Student: What is the target?

Tutor: A pentatricopeptide repeat-containing protein from Sesamum, possibly just one domain of it: MRELGLMRDLLSYNHVLGLYASDGRYKDAVATFDEMLKSLIKPDDSTFKSLGIILLKCGVPKNAIEKLELIRKEDTERGLQAWTSTLSSVIDMDDDVTDDDV

Student: And the site?

Tutor: Several helices bearing hydrophobic patches and lysines, their connecting loops, and an acidic tail. Both the structures and the verdicts on binding come from computation, not measurement.

Student: We start from this antibody Fv, numbered sequentially along each chain: VH: EVQLVESGGGLVQPGGSLRLSCAASGFSVSRNDIHWVRQAPGKGLEWVASINLILDDEYYADSVKGRFTISADTSKNTAYLQMNSLRAEDTAVYYCARLNKYVFGSGRKLRAYWGQGTLVTVSS VL: DIQMTQSPSSLSASVGDRVTITCRASQSISYLLAWYQQKPGKAPKLLIYSYNTLASGVPSRFSGSRSGTDFTLTISSLQPEDFATYYCQQDYSLPWTFGQGTKVEIK

Folding the sequences together gives this model.
Amino acid sequence: MRELGLMRDLLSYNHVLGLYASDGRYKDAVATFDEMLKSLIKPDDSTFKSLGIILLKCGVPKNAIEKLELIRKEDTERGLQAWTSTLSSVIDMDDDVTDDDV
Amino acid sequence: EVQLVESGGGLVQPGGSLRLSCAASGFSVSRNDIHWVRQAPGKGLEWVASINLILDDEYYADSVKGRFTISADTSKNTAYLQMNSLRAEDTAVYYCARLNKYVFGSGRKLRAYWGQGTLVTVSS
Amino acid sequence: DIQMTQSPSSLSASVGDRVTITCRASQSISYLLAWYQQKPGKAPKLLIYSYNTLASGVPSRFSGSRSGTDFTLTISSLQPEDFATYYCQQDYSLPWTFGQGTKVEIK
Repeated sequence: MRELGLMRDLLSYNHVLGLYASDGRYKDAVATFDEMLKSLIKPDDSTFKSLGIILLKCGVPKNAIEKLELIRKEDTERGLQAWTSTLSSVIDMDDDVTDDDV
Repeated sequence: EVQLVESGGGLVQPGGSLRLSCAASGFSVSRNDIHWVRQAPGKGLEWVASINLILDDEYYADSVKGRFTISADTSKNTAYLQMNSLRAEDTAVYYCARLNKYVFGSGRKLRAYWGQGTLVTVSS
Repeated sequence: DIQMTQSPSSLSASVGDRVTITCRASQSISYLLAWYQQKPGKAPKLLIYSYNTLASGVPSRFSGSRSGTDFTLTISSLQPEDFATYYCQQDYSLPWTFGQGTKVEIK
């Protein structure tokens, strides 16, 4: 029996990312995106479409997401930095923030 | 503990100016959008302005565009609303809020944080 | 701009009544509607986001539903602390827009 490793191409990453986004598994989706970047796989429009769905569900307004995409298309490095900063601002990957709303 | 504290409200004549402050604690204004929402006496809620420091972007309601300016000072972790050319219809309680933070963790949900509000009265 | 039309503007009800409040968006906002409760002299309190998800600490008697651009807040059995004004808000796109509010009063 042949064991198939994880597919390590753009199509596979985008498929997994899309499933995590639709299932509400946002931390797993961001981790998948991070693995994609560490594997030197260049994200495409489909990648950022999936990330945009996550941001929208996390309360980022649609017109801010549209601006993120415009920045990325104009300047890839600046755009990637803005996307990464926005993701970390709404998805608490490194900060332990306790919210006790009353 | 997340807190937002508005200040700077008061009585002002039509055509006057006022600057509101929103001092934030427990989170950074550089990484979180800050919104101003107002409520005229006996009336509903109206969004006024928002600032996004990640995008370096400001948004305004049509009713205040050109008269109000939202800004922030990250060293003081404070947002501001500069209100110029004030009119009687600007009379309201002004709230600042952080509305769009998803907090990960077991059982955590989207949170909304509002300050206590500061009253602005524009009266001749 | 996305208009939020809320109805009724007020209603009178007794403790134990089932209360429904509706909100219609002028265009698609997907599922991105919030419900707020506000008591006199207080800031608004988030009850529901993403049309049907209860905010932290909100009792299960509150629920939300959606049919297209029509959204409904339901209180299954009204309690004394639920007499307040309720607002819907779309959080799909700036400008944020609110319904005009529904005042729920004691009969």

Is heavy Y102F + light Y92R predicted to bind more strongly than the start?

Tutor: No, far more weakly. Heavy Tyr102 originally rests on target Cys58, while light Tyr92 lies against target Leu56 and Lys62. Arginine beside that lysine may be repelled, but the mutant has no reliable pose to check.

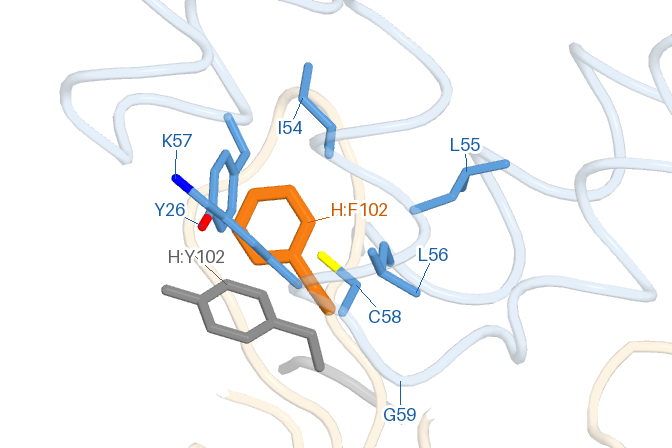
Heavy Y102F on the earlier pose near target Cys58, with the old side chain gray, the new orange and target residues blue. These views use one predicted model apiece and draw its polar contacts as dashes; the text follows the consensus of the predictions, so the two can differ.

Student: Would you keep heavy R111H or drop it?

Tutor: Either way; predicted binding hardly shifts. Histidine gives up the arginine's contact with target Asp101, while heavy Ser106 gains a hydrogen bond to target Asp95, perhaps compensating. The start remains the running best.

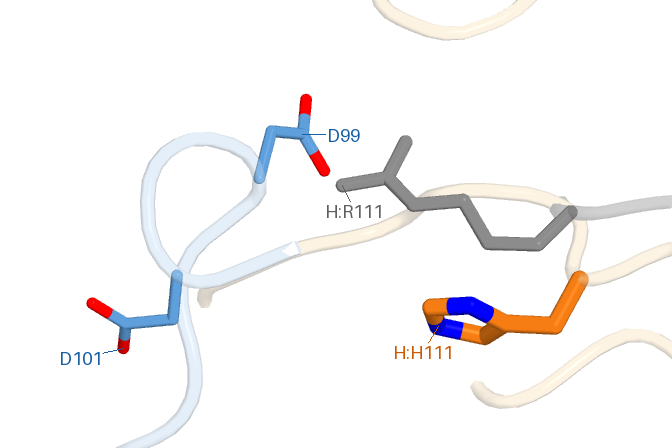
Heavy R111H near target Asp99 and Asp101.

Student: Which way does affinity move with heavy N52Q + Y102D?

Tutor: Steeply downward, in the prediction. Heavy Asn52 only grazes target Ala64, and aspartate replaces the ring on target Cys58 with a charge. No dependable pose emerges, so the cause is unclear.

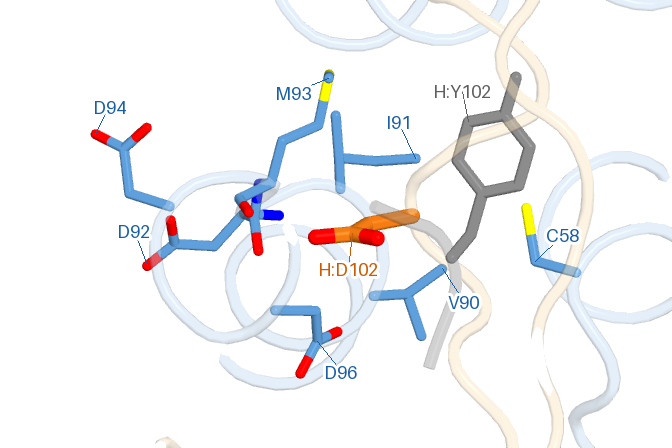
Heavy Y102D near target Cys58, Val90 and Asp92.

Student: Does light L32Y + S93N strengthen binding?

Tutor: No, predicted binding weakens greatly. Light Leu32 sits against target Leu56, and light Ser93 skims target Pro61, Lys62 and Asn63. Larger side chains may crowd this area, though the mutant's placement is uncertain.

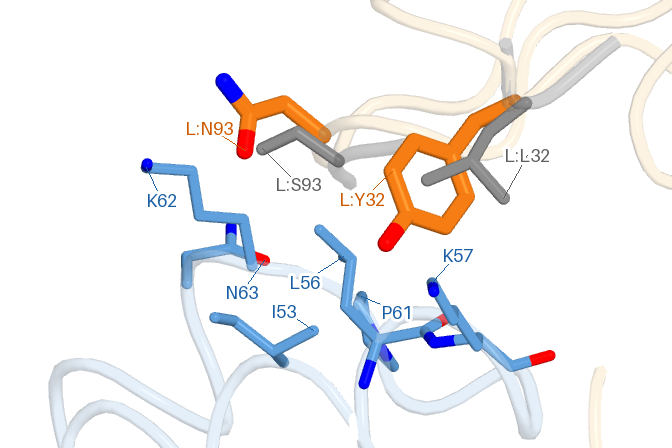
Light L32Y + S93N on the earlier pose near target Leu56 and Lys62.

Student: Keep or drop light S93A?

Tutor: Either; computed binding holds level. Alanine skims the same three target residues, suggesting the serine hydroxyl adds little.

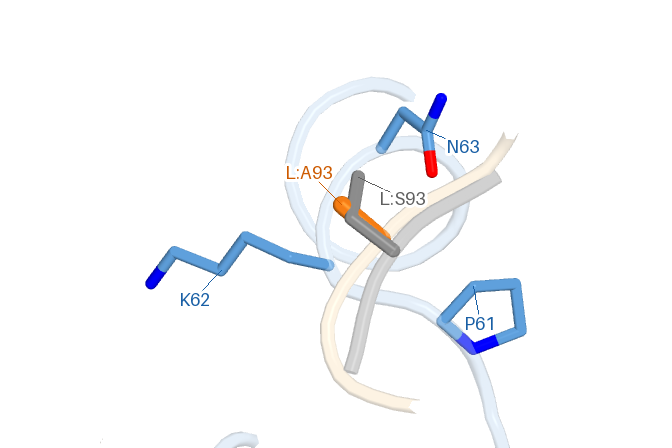
Light S93A near target Pro61, Lys62 and Asn63.

Student: Where does heavy F104D take affinity?

Tutor: Upward, as modelled, making it the running best. The phenylalanine in CDR-H3 lies against target Tyr26, Lys27 and Ile91. Aspartate keeps only Lys27 but forms a salt bridge with it. The pose shifts, and heavy Lys101 settles on target Cys58 and Gly59, with a backbone hydrogen bond to Cys58. Both the charge pairing and the repositioning plausibly help.

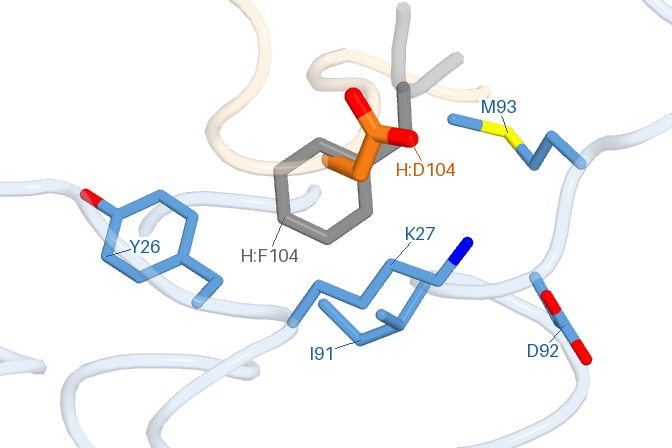
Heavy F104D near target Tyr26, Lys27 and Ile91.

Student: Does heavy R31Y + light L94V bind more strongly than the running best?

Tutor: No, predicted binding weakens. Heavy position 31 keeps its backbone hydrogen bond with target Ser89, and light position 94 still meets target Pro61 and Asn63. These contacts don't explain the loss.

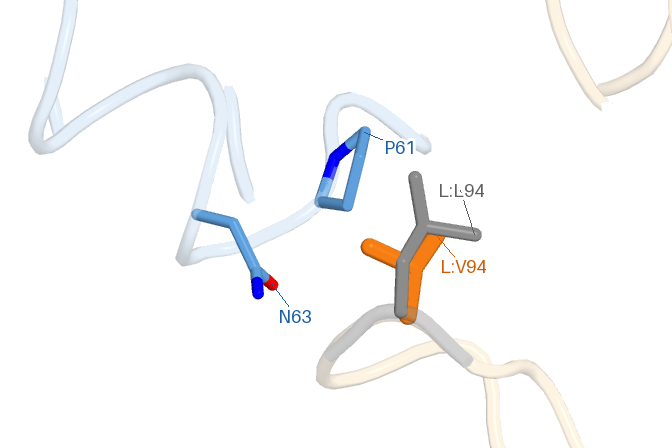
Light L94V near target Pro61 and Asn63.

Student: Would you keep heavy R31H + Y113N?

Tutor: Drop it; predicted binding suffers badly. Heavy Arg31 bonds with target Ser89, and heavy Tyr113 brushes target Val97, but the mutant can't be placed confidently. Both replacements of Arg31 accompany losses, though neither comes alone.

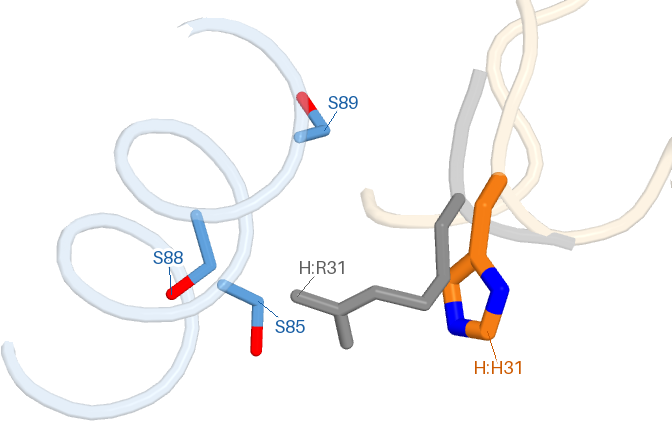
Heavy R31H near target Ser85, Ser88 and Ser89.

Student: Which direction does heavy K101F move affinity?

Tutor: Sharply downward, by prediction, with no trustworthy pose. The lysine fits against target Cys58 and Gly59. Phenylalanine could make the same backbone bond in principle, so its rigid bulk or missing charge is the likelier problem.

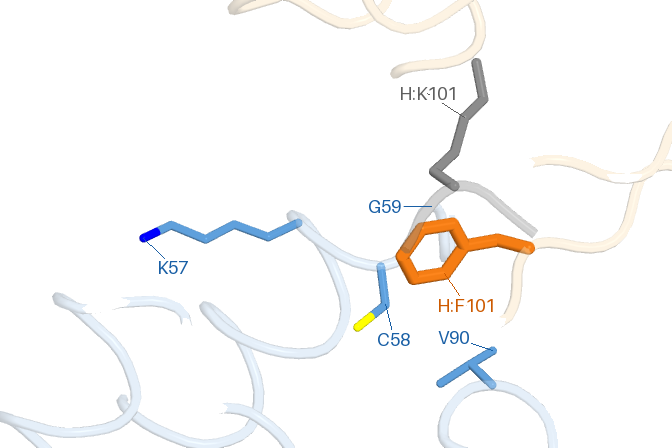
Heavy K101F near target Cys58 and Gly59.

Student: Does heavy L55I + light L32A bring stronger binding?

Tutor: Yes, in the prediction, and it becomes the running best. In CDR-H2, leucine covers target Ala64 and Leu68; isoleucine adds Lys67 and Ile71, and neighbouring heavy Ile54 gains target Ala82. Light Ala32 lets go of target Leu56. Broader hydrophobic packing may explain the gain, but neither substitution is tested separately.

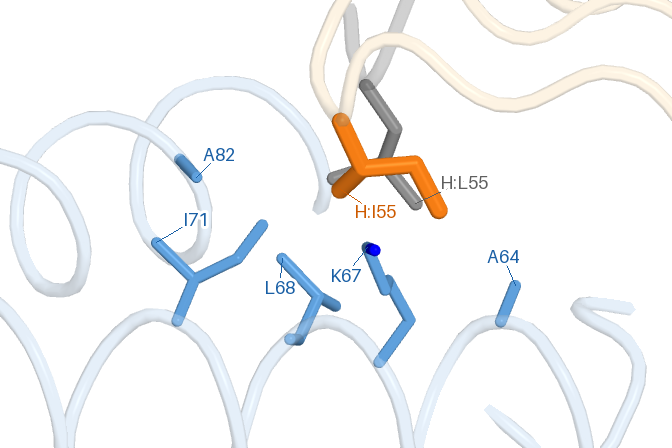
Heavy L55I near target Ala64, Lys67, Leu68 and Ile71.

Student: Keep or drop heavy I55G + D57R?

Tutor: Drop it; modelled binding falls a long way. Glycine abandons the isoleucine's patch, and arginine puts a positive charge beside target Lys67, where aspartate is complementary. The pose shifts, pulling heavy Ile54 off target Ala82 and Ser85. Lost packing and repulsion could both contribute.

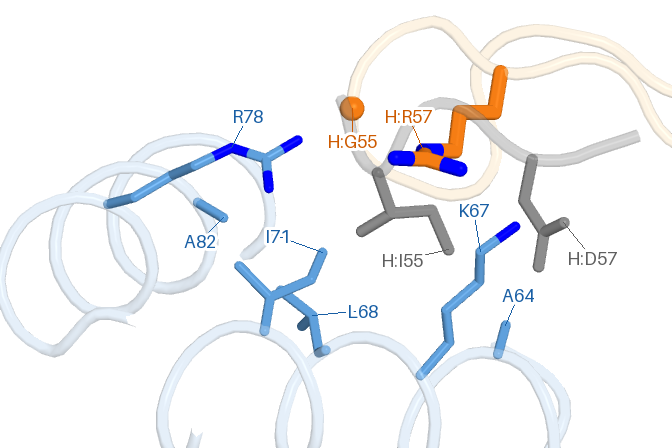
Heavy I55G + D57R near target Lys67, Leu68 and Ile71.

Student: Where does affinity go with heavy I55V + Y113R?

Tutor: Down, as computed. The shorter valine retains target Leu68 and Ile71 but misses Ala64 and Lys67. Arginine loses the tyrosine's hydrogen bond to target Asp99 and only grazes the tail as the pose shifts. Either could be responsible.

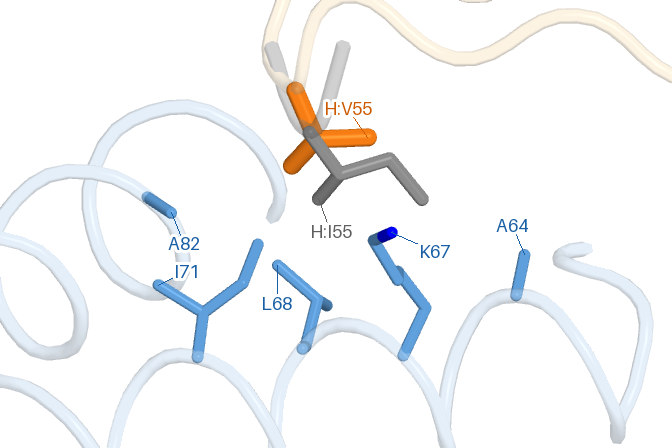
Heavy I55V near target Ala64, Leu68 and Ile71.

Student: Does heavy I55R + R111K beat the running best?

Tutor: No; predicted binding roughly matches it. Heavy Arg55 still lies on target Ala64 and Leu68, so its long carbon stem may stand in for isoleucine. Heavy Lys111 loses the arginine's salt bridge to target Asp99, at no evident net cost.

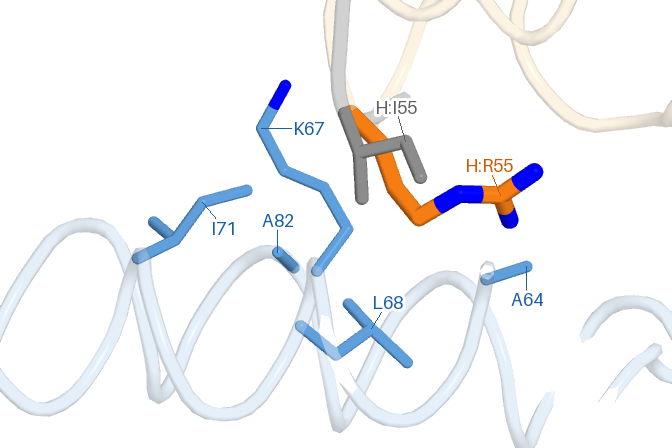
Heavy I55R near target Ala64 and Leu68.

Student: Would you keep heavy N100D + Y102Q?

Tutor: Either way; expected binding is about unchanged, so the running best stands. The two positions loosen their respective holds on target Val90 and Asp92. New backbone hydrogen bonds, heavy Val103 to target Asp92 and heavy Gly105 to target Tyr26, may offset that.

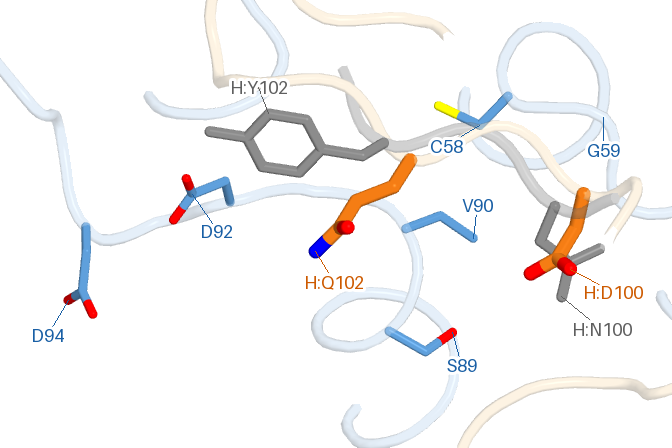
Heavy N100D + Y102Q near target Val90 and Asp92.

Student: Which way does light S56W move affinity?

Tutor: Nowhere much, in the prediction. The serine in CDR-L2 hydrogen-bonds to target Asp100, whereas tryptophan finds no lasting partner. The pose shifts and heavy Arg108 meets target Val97, perhaps balancing the loss.

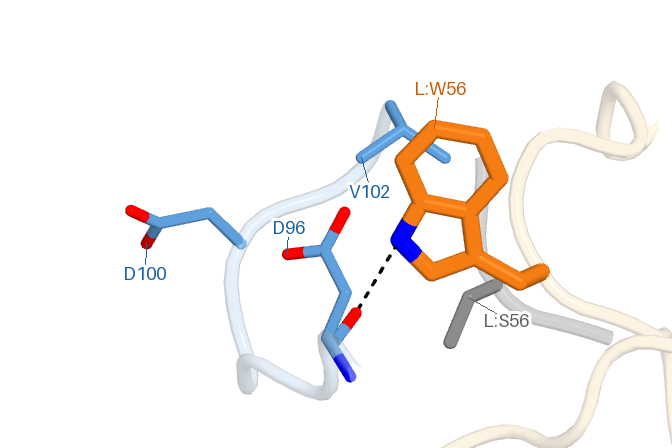
Light S56W near target Asp100 and Val102.

Student: Does light S56L + W96Y bring stronger binding?

Tutor: Yes, as modelled; this is now the running best. Leucine trades the Asp100 bond for packing on target Val97 and Val102, hydrophobic footholds in the acidic tail. Light Tyr96 stays on target Pro61, like the tryptophan. In the shifted pose, heavy Arg98 forms a salt bridge with target Asp95, and heavy Arg31 gains contacts with target Ser88 and Ser89. The credit can't be divided.

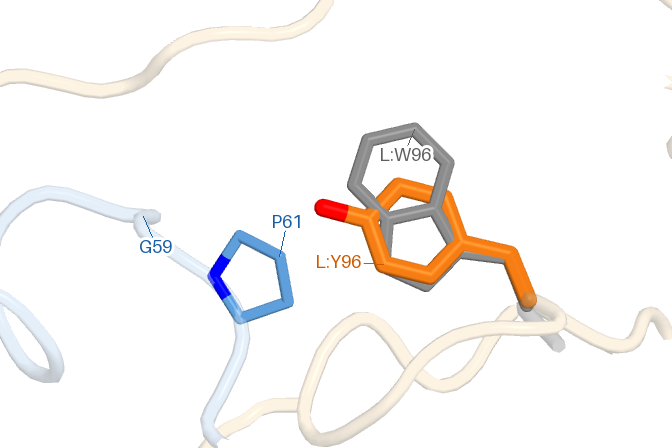
Light W96Y near target Gly59 and Pro61.

Student: Keep or drop heavy L110V + light S93P?

Tutor: Drop it; predicted binding suffers severely, and no firm pose emerges. Heavy Leu110 only brushes target Met93 and Asp95, and light Ser93 is similarly peripheral. Proline may distort CDR-L3, whose neighbouring residues make backbone bonds with target Lys62 and Asn63.

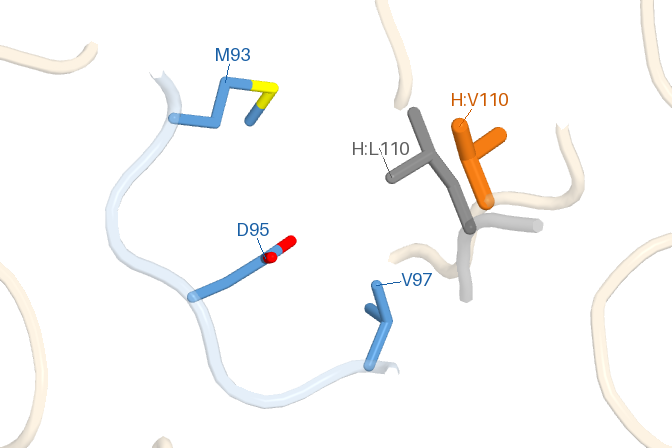
Heavy L110V on the earlier pose near target Met93 and Asp95.

Student: Where does heavy Y102F + light S93M take affinity?

Tutor: Computed affinity stays about put. Phenylalanine slips from the tyrosine's seat on target Val90 and Ile91, and the shifted pose loses heavy Arg98's salt bridge. Methionine gains packing on target Lys62, possibly compensating. This hints that light Y92R drove the earlier loss with Y102F, though the background differs.

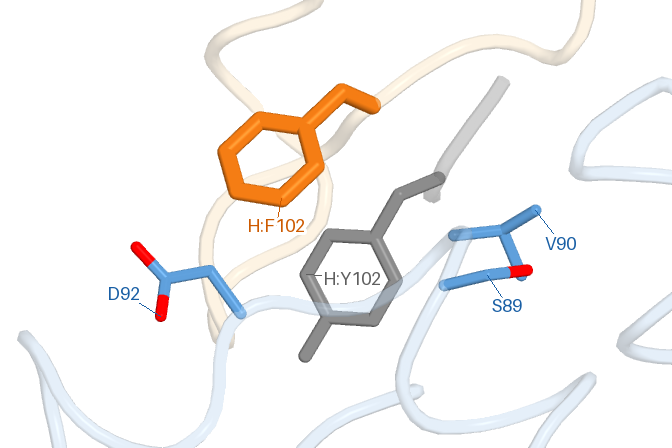
Heavy Y102F near target Val90 and Asp92, with the old binder laid onto the new pose.

Student: Which design is best overall?

Tutor: The one carrying heavy L55I + F104D and light L32A + S56L + W96Y. It is predicted to bind far better than the start, with moderate confidence in its interface: VH: EVQLVESGGGLVQPGGSLRLSCAASGFSVSRNDIHWVRQAPGKGLEWVASINLIIDDEYYADSVKGRFTISADTSKNTAYLQMNSLRAEDTAVYYCARLNKYVDGSGRKLRAYWGQGTLVTVSS VL: DIQMTQSPSSLSASVGDRVTITCRASQSISYALAWYQQKPGKAPKLLIYSYNTLALGVPSRFSGSRSGTDFTLTISSLQPEDFATYYCQQDYSLPYTFGQGTKVEIK

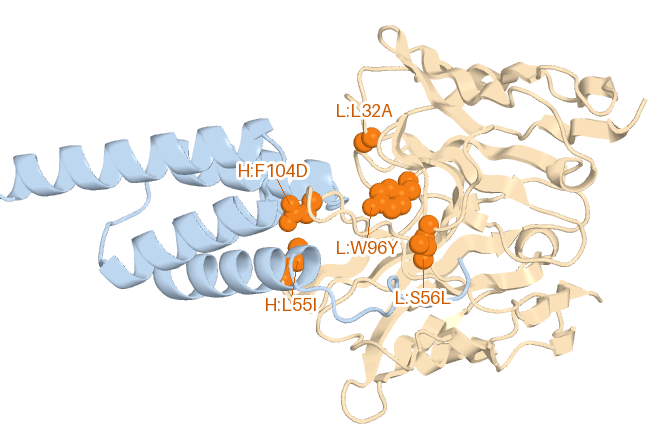
The final complex, target pale blue and binder pale orange, with side chains that differ from the start as orange spheres.

Student: So what does this target want?

Tutor: The predictions favor a sizeable aliphatic side chain at heavy 55, preferably isoleucine, over target Ala64, Leu68 and Ile71, with heavy Ile54 packing alongside. They favor lysine at heavy 101, by target Cys58, and aspartate over phenylalanine at heavy 104, although its salt bridge is absent from the final model.

The tail suits both charge and hydrophobic packing: heavy Arg98 on target Asp95, light Leu56 on the valines. Heavy Arg31 supplies hydrogen bonds to target Ser88, while light Tyr31, Tyr92, Leu94 and Tyr96 hold the target from Leu56 to Asn63. Heavy 111 appears more forgiving.

Avoid phenylalanine at heavy 101. On evidence from paired substitutions only, also avoid shrinking heavy 55, enlarging light 32, proline at light 93, and arginine at heavy 57 or light 92, which face target lysines.